# Mutating an antibody Fv against a helix and its neighbouring strands on Hfq

A histidine sits on a helix of Hfq, the bacterial RNA chaperone, with acidic residues about a turn away on either side. The Fv discussed here was modelled across that helix and the nearby strands and loops.

Hfq: MLKKAIETPEKNSLSDIETDFVNHAIEKSKELTIFLVNGIKLEGTIIAMGSNSFLLKRDDNIQLVYKHSISTILPLDSTNFID

Starting Fv: VH: EVQLVQSGAEVKKPGASVKVSCKASGYNIRRYFTYWVRQAPGQGLEWIGEIFQSFGSYNFNEKFKSRATLTVDTSTSTAYLELSSLRSEDTAVYYCARSYVKFYWGQGTLVTVSS VL: DIQMTQSPSSLSASVGDRVTITCKASQNIKYSLAWFQQKPGKAPKGLIYSANFLASGVPSRFSGSGSGTDFTLTISSLQPEDFATYYCQQYRSDPYTFGQGTKVEIK

Predicted structure:
């Protein structure tokens, strides 16, 4: 992989915003509603993230979710997400 | 490799302030929570607060809210805890940490407050 | 504030023993529970988060279970390096709070 990604300016990019949102949600164990492009919604917490997917924990179940299937991620308490 | 290295031990008098540094390497400090915990001698762990620099958000344990300041300097990849109006009961080892998910911790900074 | 109560406060055990430590939350914290190990003079080390998800590099003899208010850390076969103090922590609600600790000693 090229060193160019390491030298990316401190300015936000679209990938940076996604990373910040998901990292925040993972580390805070935020309860989320994930809307898939086919209209299905999933509820749970993201516990790990890969390059193309993440693990969603729903009760005792863990589900692999591919990022390309997602239209929107909505925190249950979106008014306090950043806090 | 992810690593957190903290500043050295400090001795302070009551009423003074202390500023503990936590230098992060191996990751972009602004994209992860940095949180602070302390442990008084022979006691358990106590959460002080946390900061997420990318969102400019921070939270404190109410116990410390009036006396604690958390900052991150992204140019030096360093987080800071400043605690003012020190008392003898603030004597503790102060730890910085990144993320419950990966559990990276600094080595700790002993702050001793004595007259 | 959510209070975290660990049981027992200390225990004595031999190498090879199965050890269980419990942690009870004063309110429902769902799965937002982590377990830490701490040796004298050292920073805490994360073992488990999300109640039962093993942290990277942690031996498989460690396991966690529970949800809601009642949680358990299990060491299936105690090893010499496992003699330490163990803490649970909830991260469901500010302020994040720790249990008082469970010291695991050599019998």
């Amino acid at each position: 992989m090229l060193k160019k990604a390491i030298e990316t300016p401190e300015k936000n990019s679209l990938s940076d915003i996604e990373t910040d949102f998901v990292n925040h949600a993972i580390e805070k164990s935020k309860e989320l509603t994930i809307f898939l492009v086919n209209g299905i919604k999933l509820e749970g917490t993201i516990i790990a993230m890969g390059s193309n997917s993440f693990l969603l924990k729903r009760d005792d179940n863990i589900q692999l979710v591919y990022k390309h299937s997602i239209s929107t991620i909505l925190p249950l308490d979106s008014t306090n997400f950043i806090d | 490799e992810v690593q957190l290295v903290q500043s050295g031990a400090e001795v302070k008098k009551p009423g003074a302030s202390v500023k503990v540094s936590c230098k992060a390497s191996g990751y972009n400090i602004r994209r992860y929570f940095t949180y602070w915990v302390r442990q008084a001698p022979g006691q358990g762990l106590e959460w002080i607060g946390e900061i997420f620099q990318s969102f400019g958000s921070y939270n404190f344990n109410e116990k410390f809210k009036s006396r604690a300041t958390l900052t991150v300097d992204t140019s030096t990849s360093t987080a800071y805890l400043e605690l003012s109006s020190l008392r003898s009961e603030d004597t503790a080892v102060y730890y910085c940490a990144r993320s419950y998910v990966k559990f990276y911790w600094g080595q700790g900074t002993l702050v001793t407050v004595s007259s | 504030d959510i209070q975290m109560t660990q049981s027992p406060s200390s225990l004595s055990a031999s190498v090879g023993d199965r050890v269980t430590i419990t942690c009870k939350a004063s309110q429902n914290i769902k799965y937002s529970l982590a377990w830490f190990q701490q040796k004298p003079g050292k920073a805490p080390k994360g073992l488990i988060y999300s109640a039962n998800f093993l942290a990277s590099g942690v031996p498989s003899r460690f396991s966690g279970s529970g949800s809601g208010t009642d949680f358990t850390l299990t060491i299936s076969s105690l090893q010499p390096e496992d003699f330490a103090t163990y803490y649970c922590q909830q991260y469901r609600s500010d302020p994040y709070t720790f249990g008082q600790g469970t010291k695991v000693e050599i019998k």

All structures and binding outcomes were computational predictions, and none was measured. Numbering is sequential along each chain. Antibody residues carry a VH or VL label, and the rest belong to Hfq. Each design was made from the best one so far, the parent.

## CDR-H2 and the histidine

The first mutation was VH S57E, at a serine with no steady contact to Hfq. The prediction was that this variant should bind more tightly than the starting Fv. The glutamate lay against His24 and hydrogen-bonded to it, probably because it had the reach that serine lacked. It was carried forward.

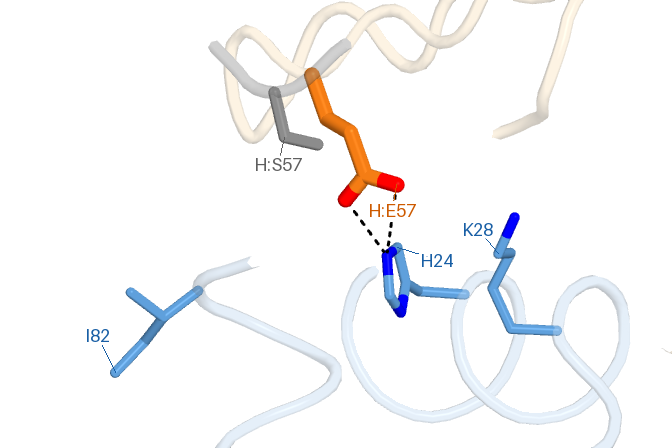
VH S57E near Hfq His24, Lys28 and Ile82, with the old side chain gray, the new one orange and Hfq residues blue. Each close-up shows one of several predicted models, with close polar atoms joined by dashes; the text counts only contacts that most of the models share.

VH F55Y changed a ring that rested on Asp20 and His24. Set against the parent, this design was predicted to bind tighter. Tyrosine kept that packing and added a hydrogen bond to the Phe21 backbone, the likely source of the gain. It became the parent.

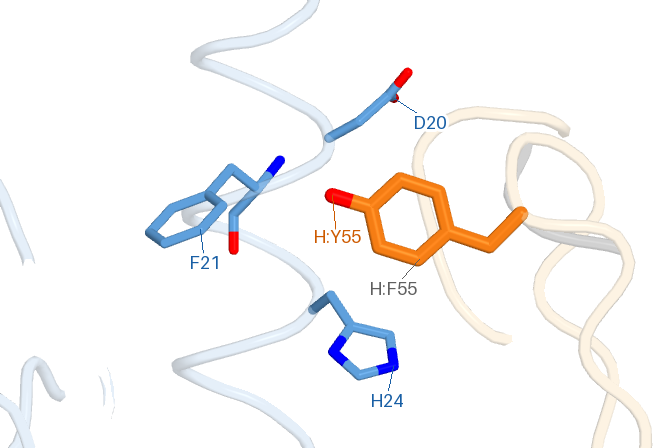
VH F55Y beside Hfq Asp20, Phe21 and His24.

Next came VH F33N + VH F52I + VL Y49K. VH Phe33 had covered His24, Glu27 and Lys28, and VH Phe52 had covered Asp20 and His24. VL Tyr49, a framework residue, had packed on Ile47 and hydrogen-bonded to its backbone. Versus the parent, this was probably a far weaker binder. The complex could not be placed reliably, so there were no new contacts to interpret. Losing so much aromatic surface was a plausible cause, though no single mutation could be blamed.

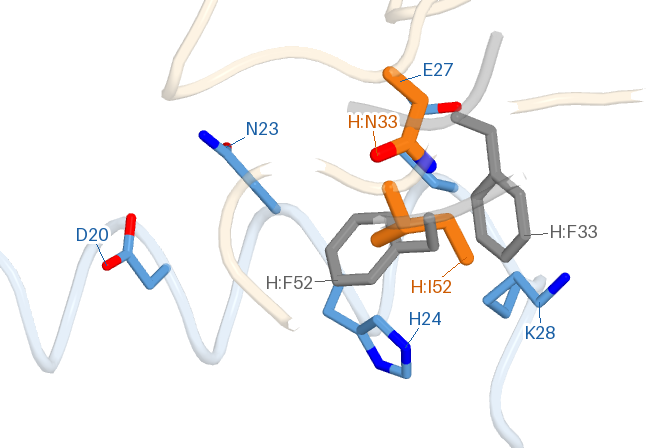
VH F33N + VH F52I with Hfq Asp20, Asn23, His24, Glu27 and Lys28.

## CDR-H1 and CDR-H3 along the helix

In VH R31S + VH S99G + VH Y100I, the old arginine had formed salt bridges with Asp16 and Asp20, packed on Thr19 and bonded to Asn23 through its backbone. The serine had grazed Glu27, and the tyrosine had leaned on Ile26. What the combination produced in the model was tighter binding, and all three were kept.

VH Ser31 hydrogen-bonded to Asp20 and retained the Asn23 bond, while VH Gly99 still only grazed Glu27. VH Ile100 packed on Asn23 and Ile26, with a backbone hydrogen bond to Glu27. A closer CDR-H3 fit may have outweighed the lost salt bridges, since exposed ion pairs often contribute little, but the credit could not be divided.

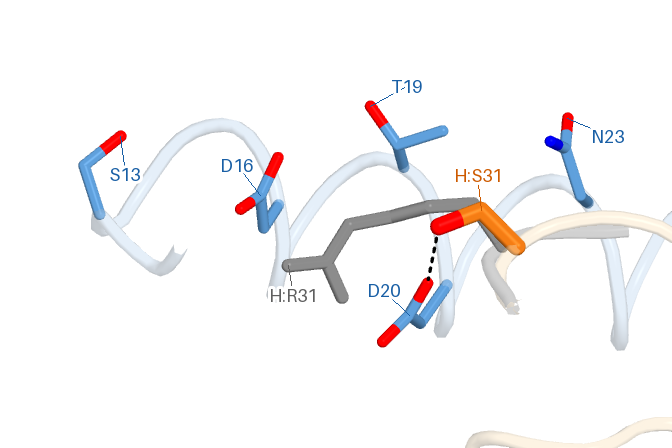
VH R31S near Hfq Asp16, Thr19, Asp20 and Asn23.

VH G99K + VH I100H + VL F53I revisited those CDR-H3 contacts at Asn23, Ile26 and Glu27, and changed a ring lying on Ile47 and Leu55. By prediction, it should bind less tightly than the parent. The lysine made no salt bridge with Glu27, although the histidine kept the isoleucine's contacts and added a hydrogen bond to Asn23. VL Ile53 exchanged Leu55 for Ile62, and VL Tyr49 lost its bond to Ile47. Poorer fit on the strands or crowding in CDR-H3 could have been responsible.

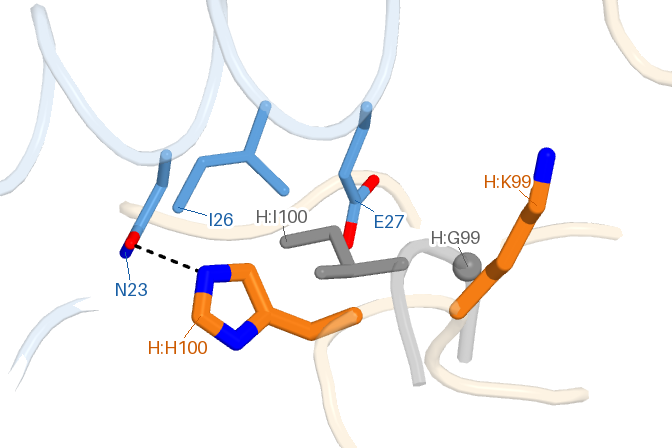
VH G99K + VH I100H beside Hfq Asn23, Ile26 and Glu27.

## CDR-L3 and the two ends of the helix

VL Y91F removed the hydroxyl from a tyrosine that only brushed Glu27 and Ser29. So, this variant versus the parent: it was expected to bind more weakly. Phenylalanine brushed the same residues, so its own contacts did not explain the drop. The bond from VL Tyr49 to Ile47 disappeared again, suggesting an indirect effect on how VL sat.

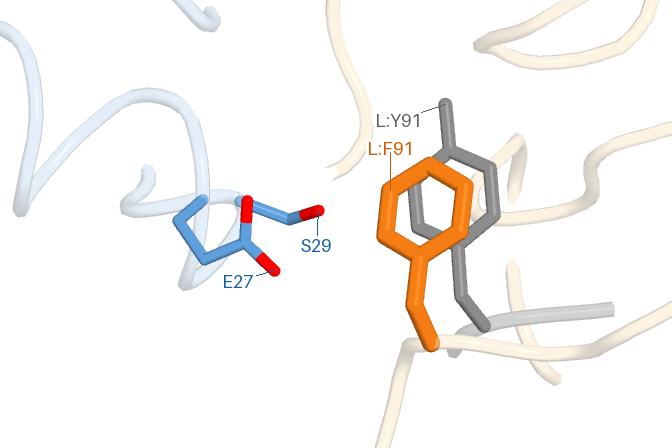
VL Y91F near Hfq Glu27 and Ser29.

VH S31E + VH Y55L + VL Y91H changed that same tyrosine, the serine bonded to Asp20, and the ring that lay on Asp20, His24 and Phe81 and bonded to Phe21. Relative to the parent, it was probably a much weaker binder. VH Glu31 put negative charge close to Asp16 and Asp20. VH Leu55 kept the packing but could not bond to Phe21, and the VL Tyr49 bond was lost too. Repulsion and missing hydrogen bonds presumably outweighed gains such as a bond from VL His91 to Ser29.

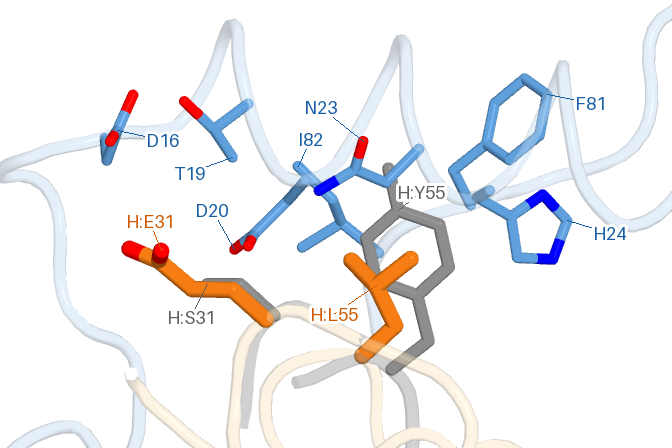
VH S31E + VH Y55L with Hfq Asp16, Asp20, Asn23, His24 and Phe81.

VH S54D + VL S32L + VL R92H replaced serines hydrogen-bonded to Asp20 and Ser29, respectively, and an arginine that skimmed Ser29 and Glu31. The computed result was weaker binding. VH Asp54 pressed a like charge against Asp20, VL Leu32 merely packed on Ser29, and VL His92 made no steady contact. Repulsion was a reasonable suspect, but it was not tested alone.

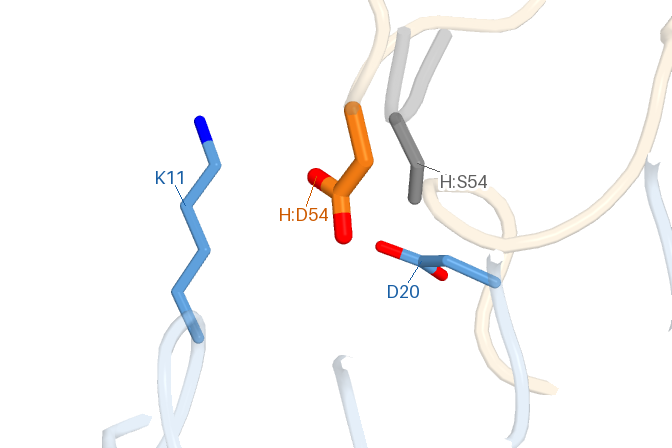
VH S54D near Hfq Lys11 and Asp20.

## VL on the loops and strands

VH S54R + VL Y31T + VL Y96A altered the serine at Asp20 and two tyrosines. VL Tyr31 had lain across Lys57, Asp59 and Asp60, hydrogen-bonding to both aspartate backbones and the Asp60 side chain. VL Tyr96 had bonded to Lys28. The model indicated that this design should bind far less tightly than the parent. VL Thr31 reached only Lys57, and VL Ala96 had no steady partner. New salt bridges, including VH Arg54 to Asp20, apparently could not make up for the tyrosines.

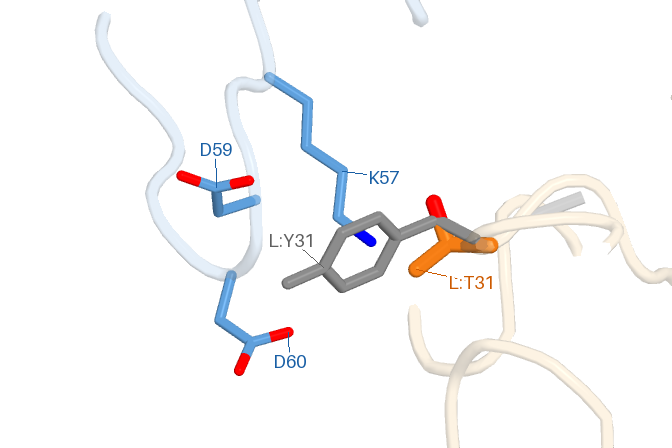
VL Y31T beside Hfq Lys57, Asp59 and Asp60.

VL F53Y + VL Y91L + VL Y96I changed the ring on Ile47 and Leu55, the light contact with Glu27 and Ser29, and the hydrogen bond to Lys28. Compared with the parent, predicted binding was weaker. VL Tyr53 packed as before, but VL Leu91 only brushed Ser29, VL Ile96 lost Lys28, and VL Tyr49 again lost its bond. That pointed toward the CDR-L3 mutations without isolating either.

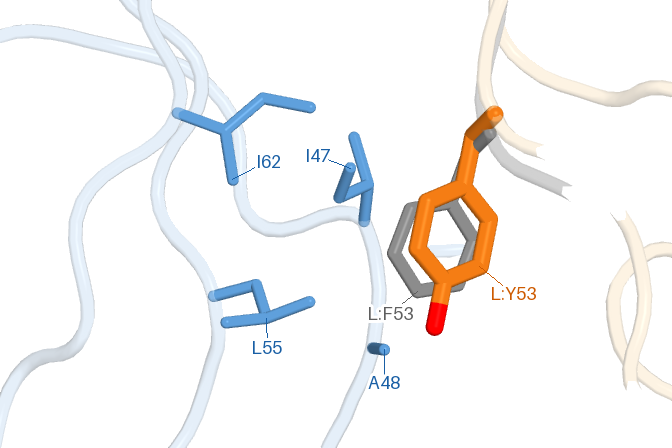
VL F53Y with Hfq Ile47, Ala48, Leu55 and Ile62.

## Around the rim

VH V101T changed a valine with no steady contact in the parent. Versus the parent, it was probably an equally good binder. The similarly shaped threonine touched Ile26, which seemed to add little, and it was not kept.

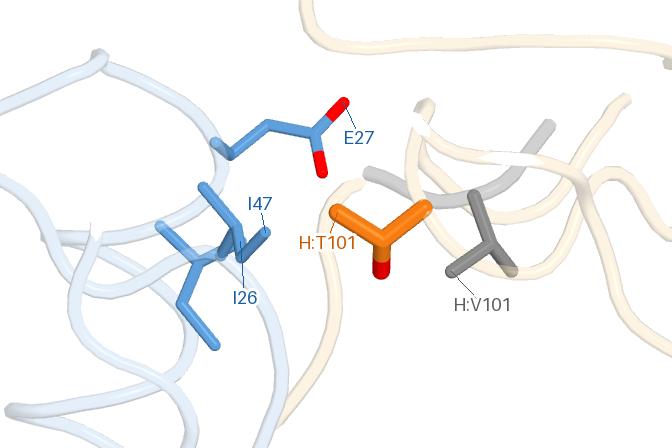
VH V101T near Hfq Ile26, Glu27 and Ile47.

In VH K102S + VL S32D + VL F53V, the old residues had respectively grazed Glu27, bonded to Ser29, and packed on Ile47 and Leu55. What these mutations produced was essentially unaltered predicted binding, so the parent stayed. VH Ser102 made no steady contact, VL Asp32 preserved the Ser29 bond, and VL Val53 held only Ile47. Unless effects cancelled, a smaller hydrophobic side chain was enough there.

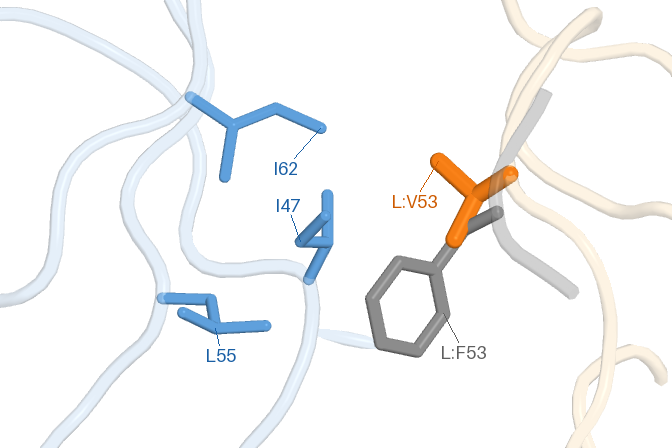
VL F53V beside Hfq Ile47, Leu55 and Ile62.

VL I29V shortened a CDR-L1 residue that had no steady contact with Hfq. The variant should bind about as well as the parent, according to the model. Valine also stayed off the target, and the loop presumably tolerated one less carbon. It was not kept.

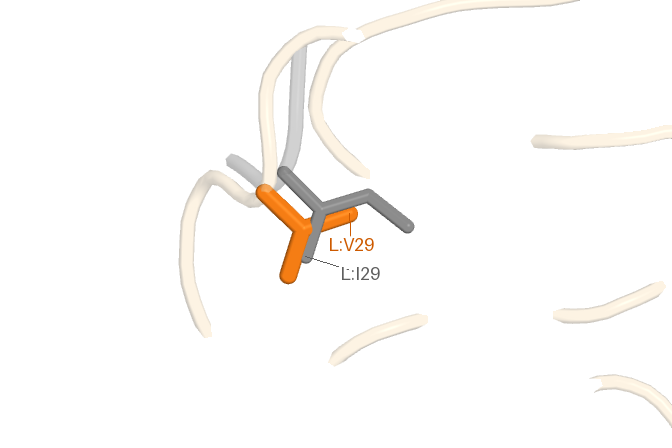
VL I29V, with no Hfq residue close enough to be drawn.

## The helix face under VH

VH F33L replaced the ring spanning His24, Glu27 and Lys28. So, this variant versus the parent: predicted binding was far weaker. Leucine reached only Glu27. VH Phe52 also came off Asp20, and VH Tyr55 lost its bond to Phe21. The broad ring probably both covered the helix and helped seat CDR-H2, consistent with the earlier design containing VH F33N.

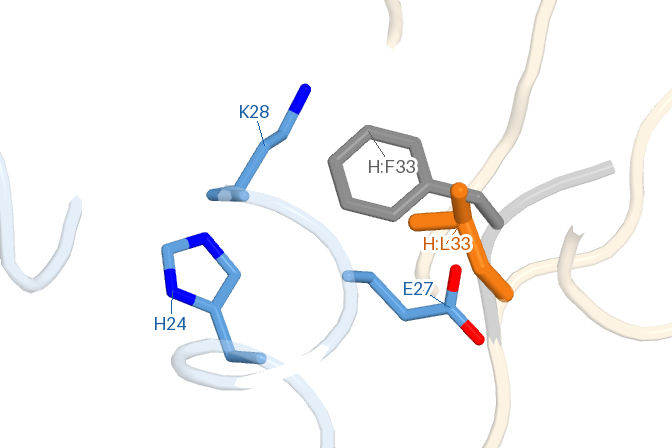
VH F33L with Hfq His24, Glu27 and Lys28.

VH S54A removed the hydroxyl that bonded to Asp20. Against the parent, it was probably a comparable binder, and it was not adopted. Alanine still packed on Asp20, while VH Val101 gained contact with Glu27. The serine's hydrogen bond therefore looked dispensable, or at least easily compensated.

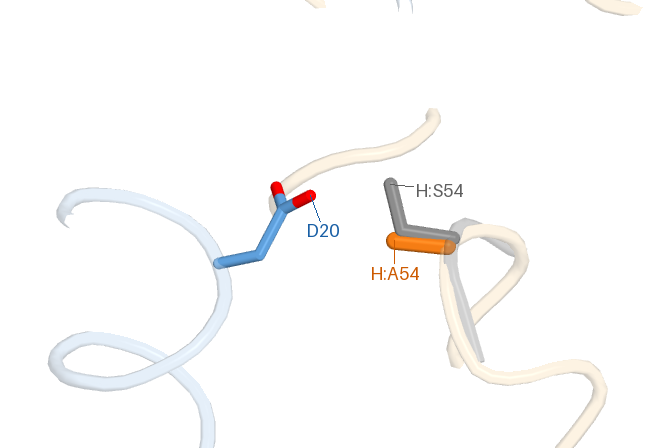
VH S54A beside Hfq Asp20.

## What this surface of Hfq wants

The best design carried VH R31S + VH F55Y + VH S57E + VH S99G + VH Y100I. It had a confidently modelled interface and was predicted to bind far better than the starting Fv.

Its sequence: VH: EVQLVQSGAEVKKPGASVKVSCKASGYNIRSYFTYWVRQAPGQGLEWIGEIFQSYGEYNFNEKFKSRATLTVDTSTSTAYLELSSLRSEDTAVYYCARGIVKFYWGQGTLVTVSS VL: DIQMTQSPSSLSASVGDRVTITCKASQNIKYSLAWFQQKPGKAPKGLIYSANFLASGVPSRFSGSGSGTDFTLTISSLQPEDFATYYCQQYRSDPYTFGQGTKVEIK

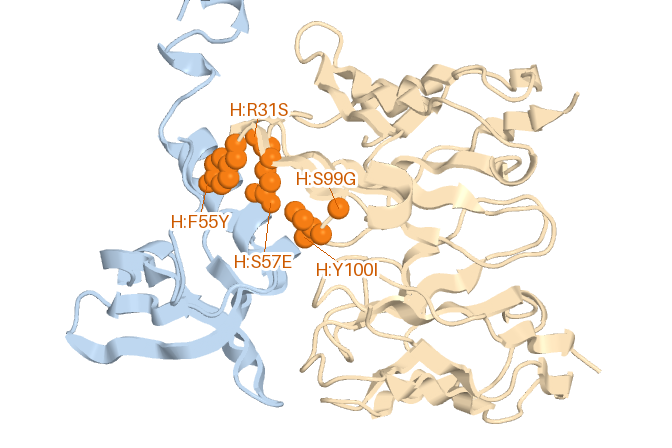
The final complex, with Hfq pale blue, the Fv pale orange and the side chains that differ from the start as orange spheres.

The predictions favored aromatic cover around His24, most clearly from VH Phe33, with VH Phe52 alongside. They favored tyrosine at VH 55 to reach the Phe21 backbone, and glutamate at VH 57, which in the final model met both His24 and Lys28. VH Ser31, VH Gly99 and VH Ile100 were favored as a set, and a small neutral residue sufficed at VH 54.

In VL, they favored keeping Tyr91, with less direct evidence for VL Tyr31 on the Asp59–Asp60 loop, VL Tyr49 at Ile47 and VL Tyr96 at Lys28. VL 29, VL 53 and VH 101 appeared more forgiving.

The changes to avoid, on these predictions, were shrinking VH Phe33, stripping the interface tyrosines of VL and, judging from combined mutations, placing acids at VH 31 or VH 54 beside Asp20. Extra salt bridges were no guarantee of tighter predicted binding.